# Mutating a minibinder against a putative L-PSP family endoribonuclease

The target is a putative L-PSP family endoribonuclease from Sordariomycetes.

Target sequence: MTSPNGTPYFRPSTFAQGLANYPHARLVPSSSSSSPTPGPKTLFISGTSSRRGDGTYAGCTTDPTTGEHKLDVRAQTAAVLENIGAIIQGASNGTAGLEAVADATVFLTDIRGDYAGMNEEWNRVWPDREKAPARTCVQVAALPNERLNVEIKCTAIIWEGVAPEKS

Starting binder: SEEEKDEKNLKEAKKAVKKLAKKMNKAKGNRKKEEKVLKEGDEVIDFVAEKLSRESQLKAYPYARKLYEESGNHALFIFTVRMRAKTR

Every structure and binding outcome here is computed, and none is measured.

## Round 1: R82Q

Binder Arg82, in helix 4, hydrogen-bonds to the backbone of target Arg124 and rests against target Pro127. R82Q is predicted to underperform the starting design. Glutamine keeps the hydrogen bond but loses Pro127, so arginine's longer reach probably matters.

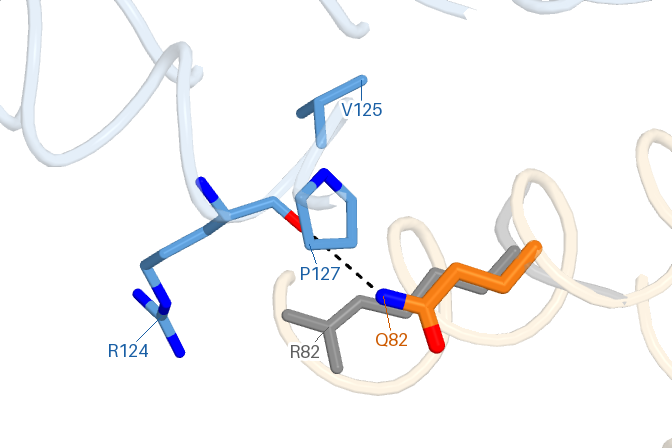
R82Q beside target Arg124, Val125 and Pro127, with the old side chain gray, the new one orange and target residues blue. Only one of the repeated predictions is pictured each time, with dashes for its possible hydrogen bonds; some don't hold up in repeat predictions, and the text doesn't count them.

## Round 2: F77L

Binder Phe77, in helix 4, lies against target Leu81, Glu82 and Leu98. Here's what F77L does: it sharply lowers predicted affinity. Leucine reaches only Glu82, which suggests that this hydrophobic patch needs a side chain large enough to span both target leucines.

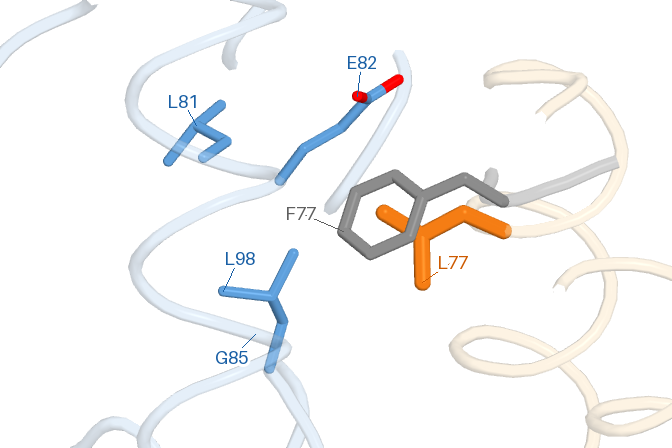
F77L with target Leu81, Glu82, Gly85 and Leu98.

## Round 3: E69Y/R84W

Binder Glu69, in helix 3, has no lasting target contact, while Arg84, in helix 4, bonds to target Thr95's backbone and salt-bridges target Glu99. Due to E69Y/R84W, the modeled interaction is severely undermined. Tyr69 hydrogen-bonds to target Gln89 and Trp84 to Glu99, but the backbone bond and salt bridge disappear, as does binder Ile78's contact with target Val125. Either mutation could be responsible.

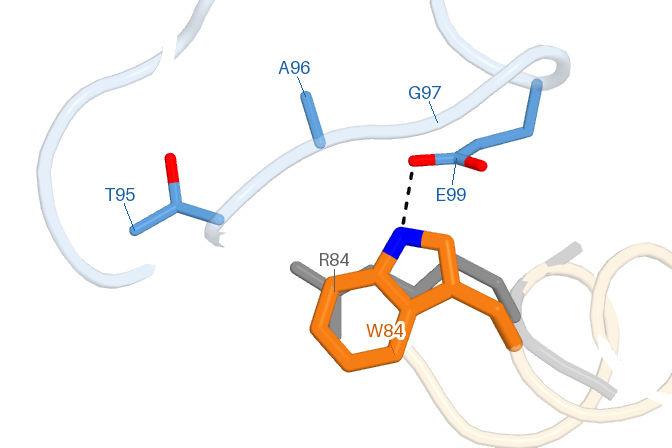
R84W near target Thr95, Ala96, Gly97 and Glu99.

## Round 4: P62R

Binder Pro62, in helix 3, makes no consistent contact. If the binder undergoes P62R, its complex is expected to form more readily. Arginine hydrogen-bonds to the backbones of target Asn93 and Gly94, while binder Leu58 and Tyr61 engage target Thr95 and Ala96. Gripping this loop probably outweighs losing binder Arg84's salt bridge. This becomes the best design so far, and P62R is carried forward.

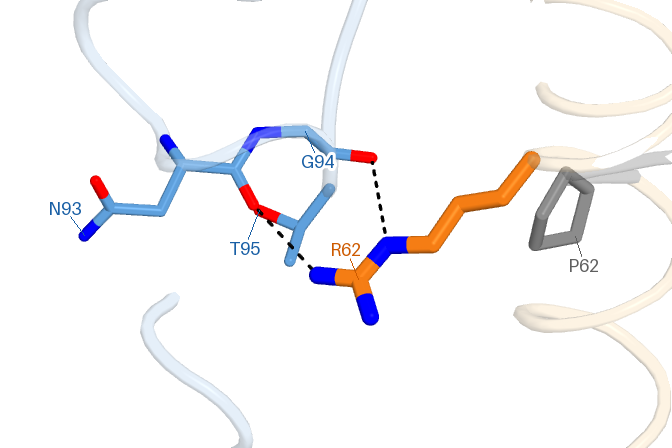
P62R beside target Asn93, Gly94 and Thr95.

## Round 5: H74M

Binder His74, in helix 4, touches target Ala78 and hydrogen-bonds to target Glu82. What is modeled here is H74M, and it appears to impair binding. Methionine touches both residues but cannot donate a hydrogen bond to the carboxylate, which may explain the loss.

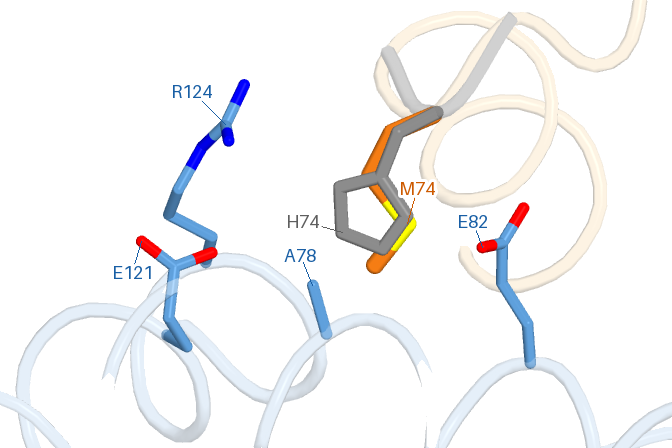
H74M among target Ala78, Glu82, Glu121 and Arg124.

## Round 6: R31Q/A85K

Binder Arg31, in helix 2, salt-bridges target Glu120 and Glu121 beside target Arg124. Binder Ala85, in helix 4, touches target Glu99. Introduced into this binder, R31Q/A85K is a predicted setback. Gln31 keeps only the Arg124 contact, and Lys85 adds one with target Lys131. The lost salt bridges or the neighboring lysines could be the cost.

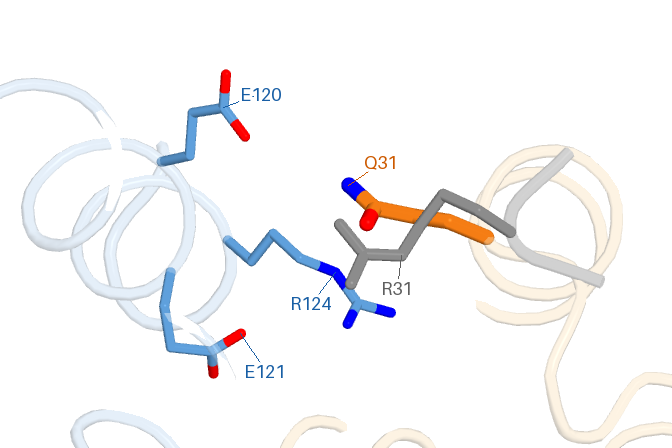
R31Q with target Glu120, Glu121 and Arg124.

## Round 7: R31P/L38V

In binder helix 2, Arg31 pairs with the target glutamates and Leu38 grazes target Arg124. R31P/L38V is computed to underperform the best design so far. Neither replacement holds a contact, and binder Glu34 and Glu35 lose their salt bridges to Arg124. Besides removing a charge, proline may distort the helix.

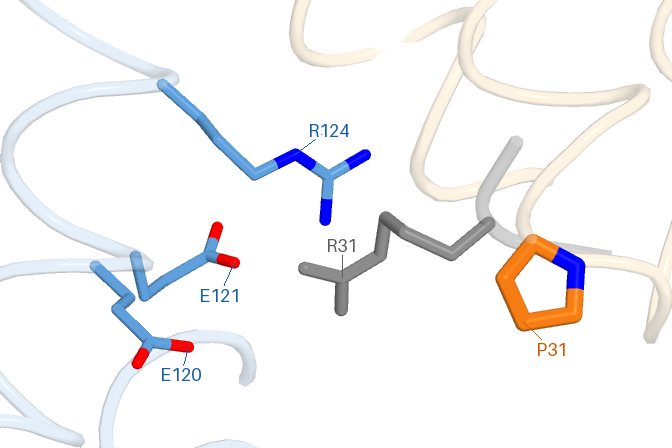
R31P near target Glu120, Glu121 and Arg124.

## Round 8: L58I/Y61M

In binder helix 3, Leu58 touches target Thr95 and Tyr61 bonds to target Ala96's backbone. L58I/Y61M leaves predicted affinity about unchanged and is not kept. Both contacts vanish, as do binder Arg62's loop bonds. However, the pose shifts, and binder Arg65 bonds to target Gly94 while Arg84 regains its salt bridge, perhaps compensating.

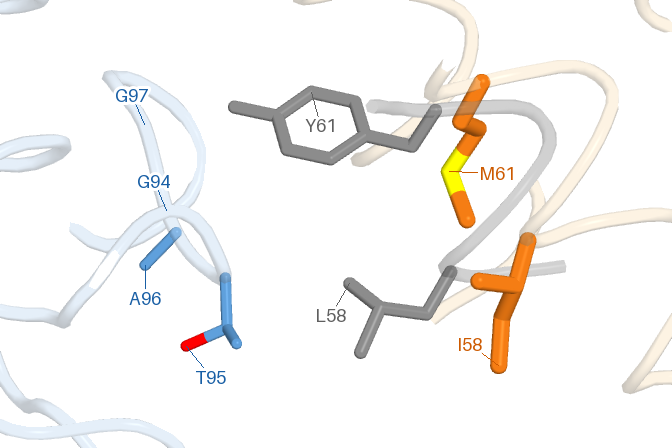
Y61M and L58I along target Gly94, Thr95, Ala96 and Gly97.

## Round 9: E34A/F77V

Binder Glu34, in helix 2, salt-bridges target Arg124, and Phe77 covers target Leu81, Glu82, Gly85 and Leu98. Due to E34A/F77V, the predicted interaction is greatly weakened. No reliable pose emerges, so new contacts cannot be read. Losing the ring is a plausible cause given round 2, though E34A may contribute.

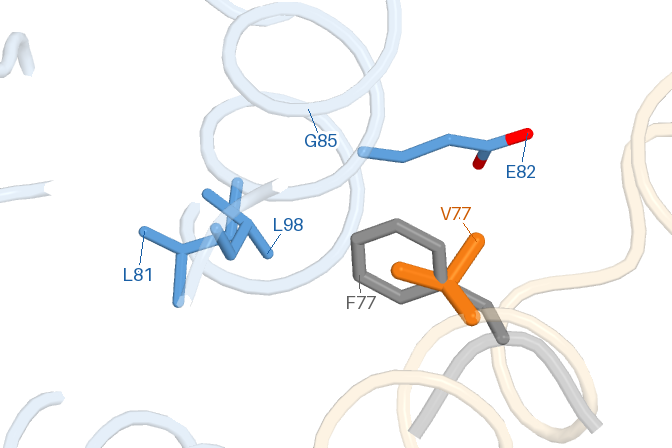
F77V with target Leu81, Glu82, Gly85 and Leu98.

## Round 10: A49L

Binder Ala49, in helix 2, has no stable partner on the target. With A49L, the complex is expected to form less readily. Leucine finds no partner either, yet binder Leu58 and Tyr61 release the target loop. The effect may be indirect, as local contacts don't explain it.

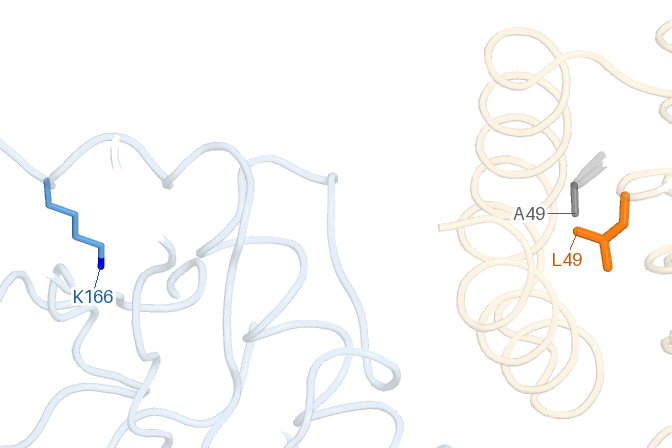
A49L shown with target Lys166.

## Round 11: E34D/A85V

Binder Glu34 pairs with target Arg124, and Ala85 touches target Glu99. When modeled, E34D/A85V appears to leave binding essentially unaffected, and it is not kept. The shorter Asp34 only brushes Arg124, while Val85 adds target Lys131 in a shifted pose. Gains and losses may cancel.

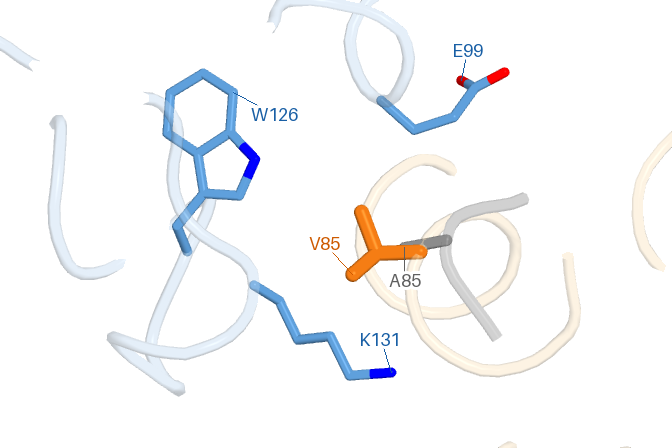
A85V near target Glu99, Trp126 and Lys131.

## Round 12: E34W/R54A

Binder Glu34 salt-bridges target Arg124, whereas Arg54, in helix 3, has no regular target contact. Introduced together, E34W/R54A is a major setback for predicted binding. Trp34 hardly reaches Arg124, and Ala54 stays unengaged. Losing that salt bridge is tolerated in round 11, so the contacts don't explain a drop this large.

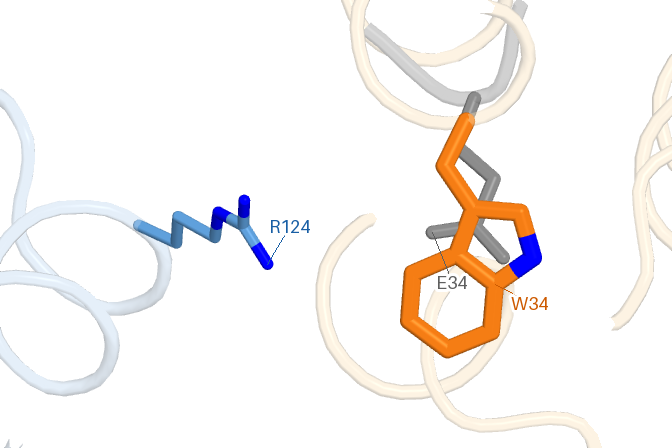
E34W beside target Arg124.

## Round 13: Y61F/R84E

Binder Tyr61 and Arg84 bond to the backbones of target Ala96 and Thr95, respectively, and Arg84 also touches target Glu99. Y61F/R84E is predicted to fall short of the best design so far. Both bonds go, since phenylalanine lacks the hydroxyl and glutamate lacks arginine's donors. Glu84 also sits near Glu99, probably adding repulsion.

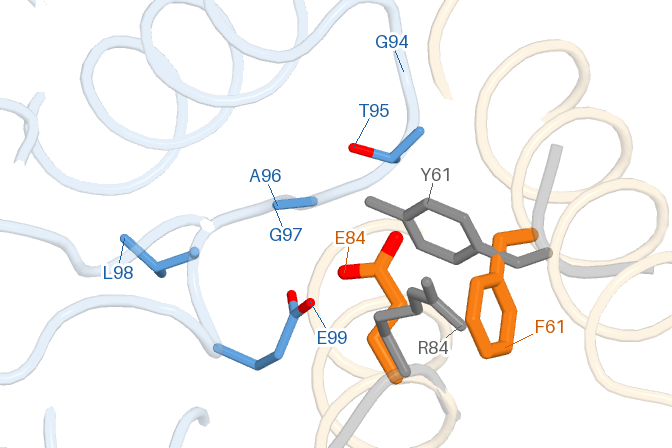
R84E and Y61F along target residues Gly94 to Glu99.

## Round 14: R31K/H74R

Binder Arg31 pairs with target Glu120 and Glu121, and His74 meets target Ala78 and Glu82. Here's what R31K/H74R does: it lowers computed affinity. Arg74 gains a salt bridge to Glu82, but Lys31 loses both glutamates and sits near the target's own Arg74. Charge alone may not suffice at position 31, although the two effects cannot be separated.

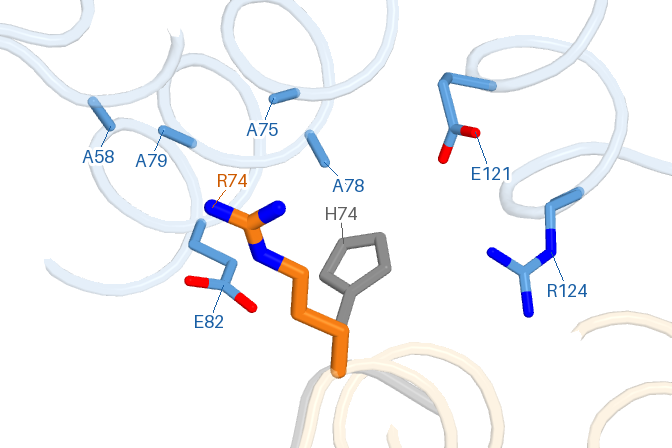
H74R among target residues including Ala78, Glu82, Glu121 and Arg124.

## Round 15: R54N/R65Y

In binder helix 3, Arg54 has no lasting contact and Arg65 leans on target Gln89. Due to R54N/R65Y, the modeled interaction is reinforced. Asn54 remains unengaged, Tyr65 lies against Gln89, and binder Tyr61 gains a hydrogen bond to it. A flat ring may suit that amide, though neither mutation is tested alone. Both join P62R in the best design so far.

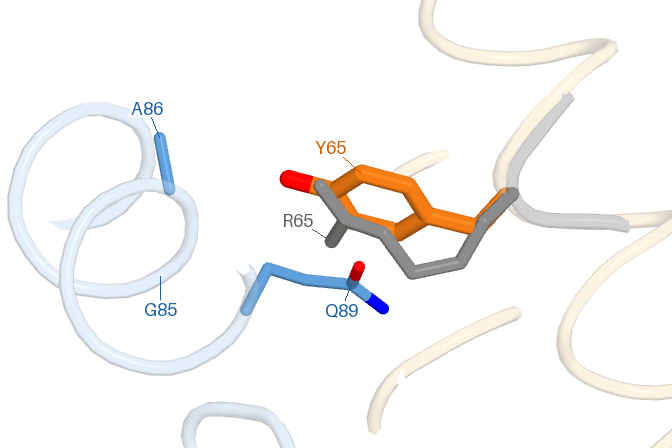
R65Y beside target Gly85, Ala86 and Gln89.

## Round 16: I78R/T80I

In binder helix 4, Ile78 nestles against target Arg124 and Val125, while Thr80 makes no consistent contact. If the binder undergoes I78R/T80I, its complex is expected to form far less readily. The pose is too uncertain to interpret, but putting a positive charge into a nonpolar contact beside Arg124 is a likely problem.

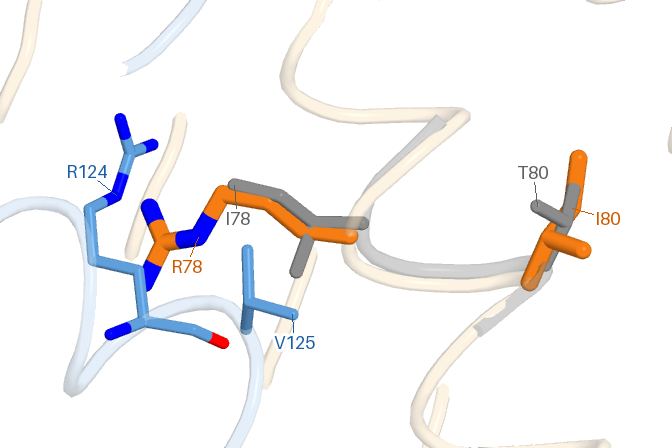
I78R and T80I laid onto the earlier design's pose, with target Arg124 and Val125.

## Round 17: L38H/Y65H

Binder Leu38 skims target Arg124, and Tyr65 rests on target Gln89. What is modeled this time is L38H/Y65H, and it appears to impair binding. Both histidines keep similar contacts, but binder Arg31 and Glu35 lose salt bridges to target Glu121 and Arg124, respectively. That disturbance or the smaller ring at position 65 could be responsible.

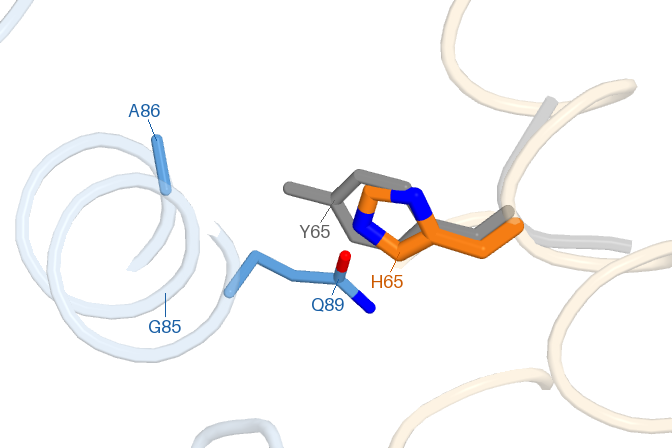
Y65H beside target Gly85, Ala86 and Gln89.

## What this target wants from a binder

The best design overall carries R54N/P62R/R65Y. It is predicted to bind far better than the start, with a confidently modeled interface.

Final binder: SEEEKDEKNLKEAKKAVKKLAKKMNKAKGNRKKEEKVLKEGDEVIDFVAEKLSNESQLKAYRYAYKLYEESGNHALFIFTVRMRAKTR

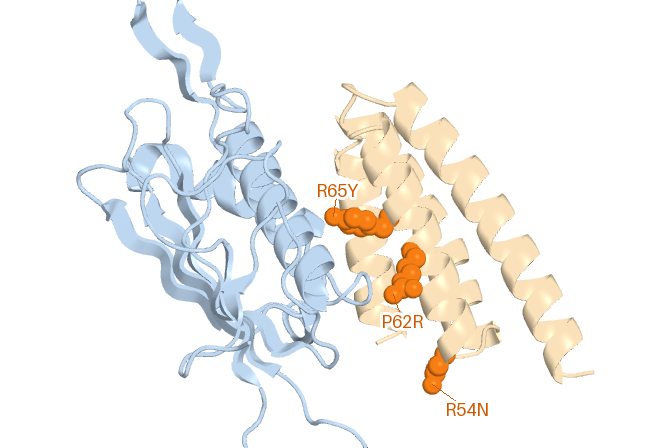
The final complex, with the target pale blue, the binder pale orange and side chains that differ from the start as orange spheres.

The predictions favor a hydrophobic core on binder helix 4: aromatic Phe77 across target Leu81 and Leu98, Ile78 against target Arg124 and Val125, and Val81 on Leu98. Around it they favor hydrogen-bond donors, with binder Tyr68 and His74 facing target Glu82, and long Arg82 and Arg84 reaching the target backbone.

On helix 3, they favor Arg62 for the backbone of target Asn93 and Gly94, and probably Tyr65 against target Gln89. On helix 2, they favor complementary charges, with Arg31 at target Glu121, and Glu34 and Glu35 at target Arg124. Binder positions 34, 58, 61 and 85 tolerate some changes when the pose shifts.

The predictions argue against shrinking Phe77 or Arg82, removing His74's hydrogen bond, or putting leucine at position 49. With less certainty, because the mutations come in pairs, they also disfavor replacing Arg31, arginine at 78, tryptophan at 34, and tryptophan or glutamate at 84.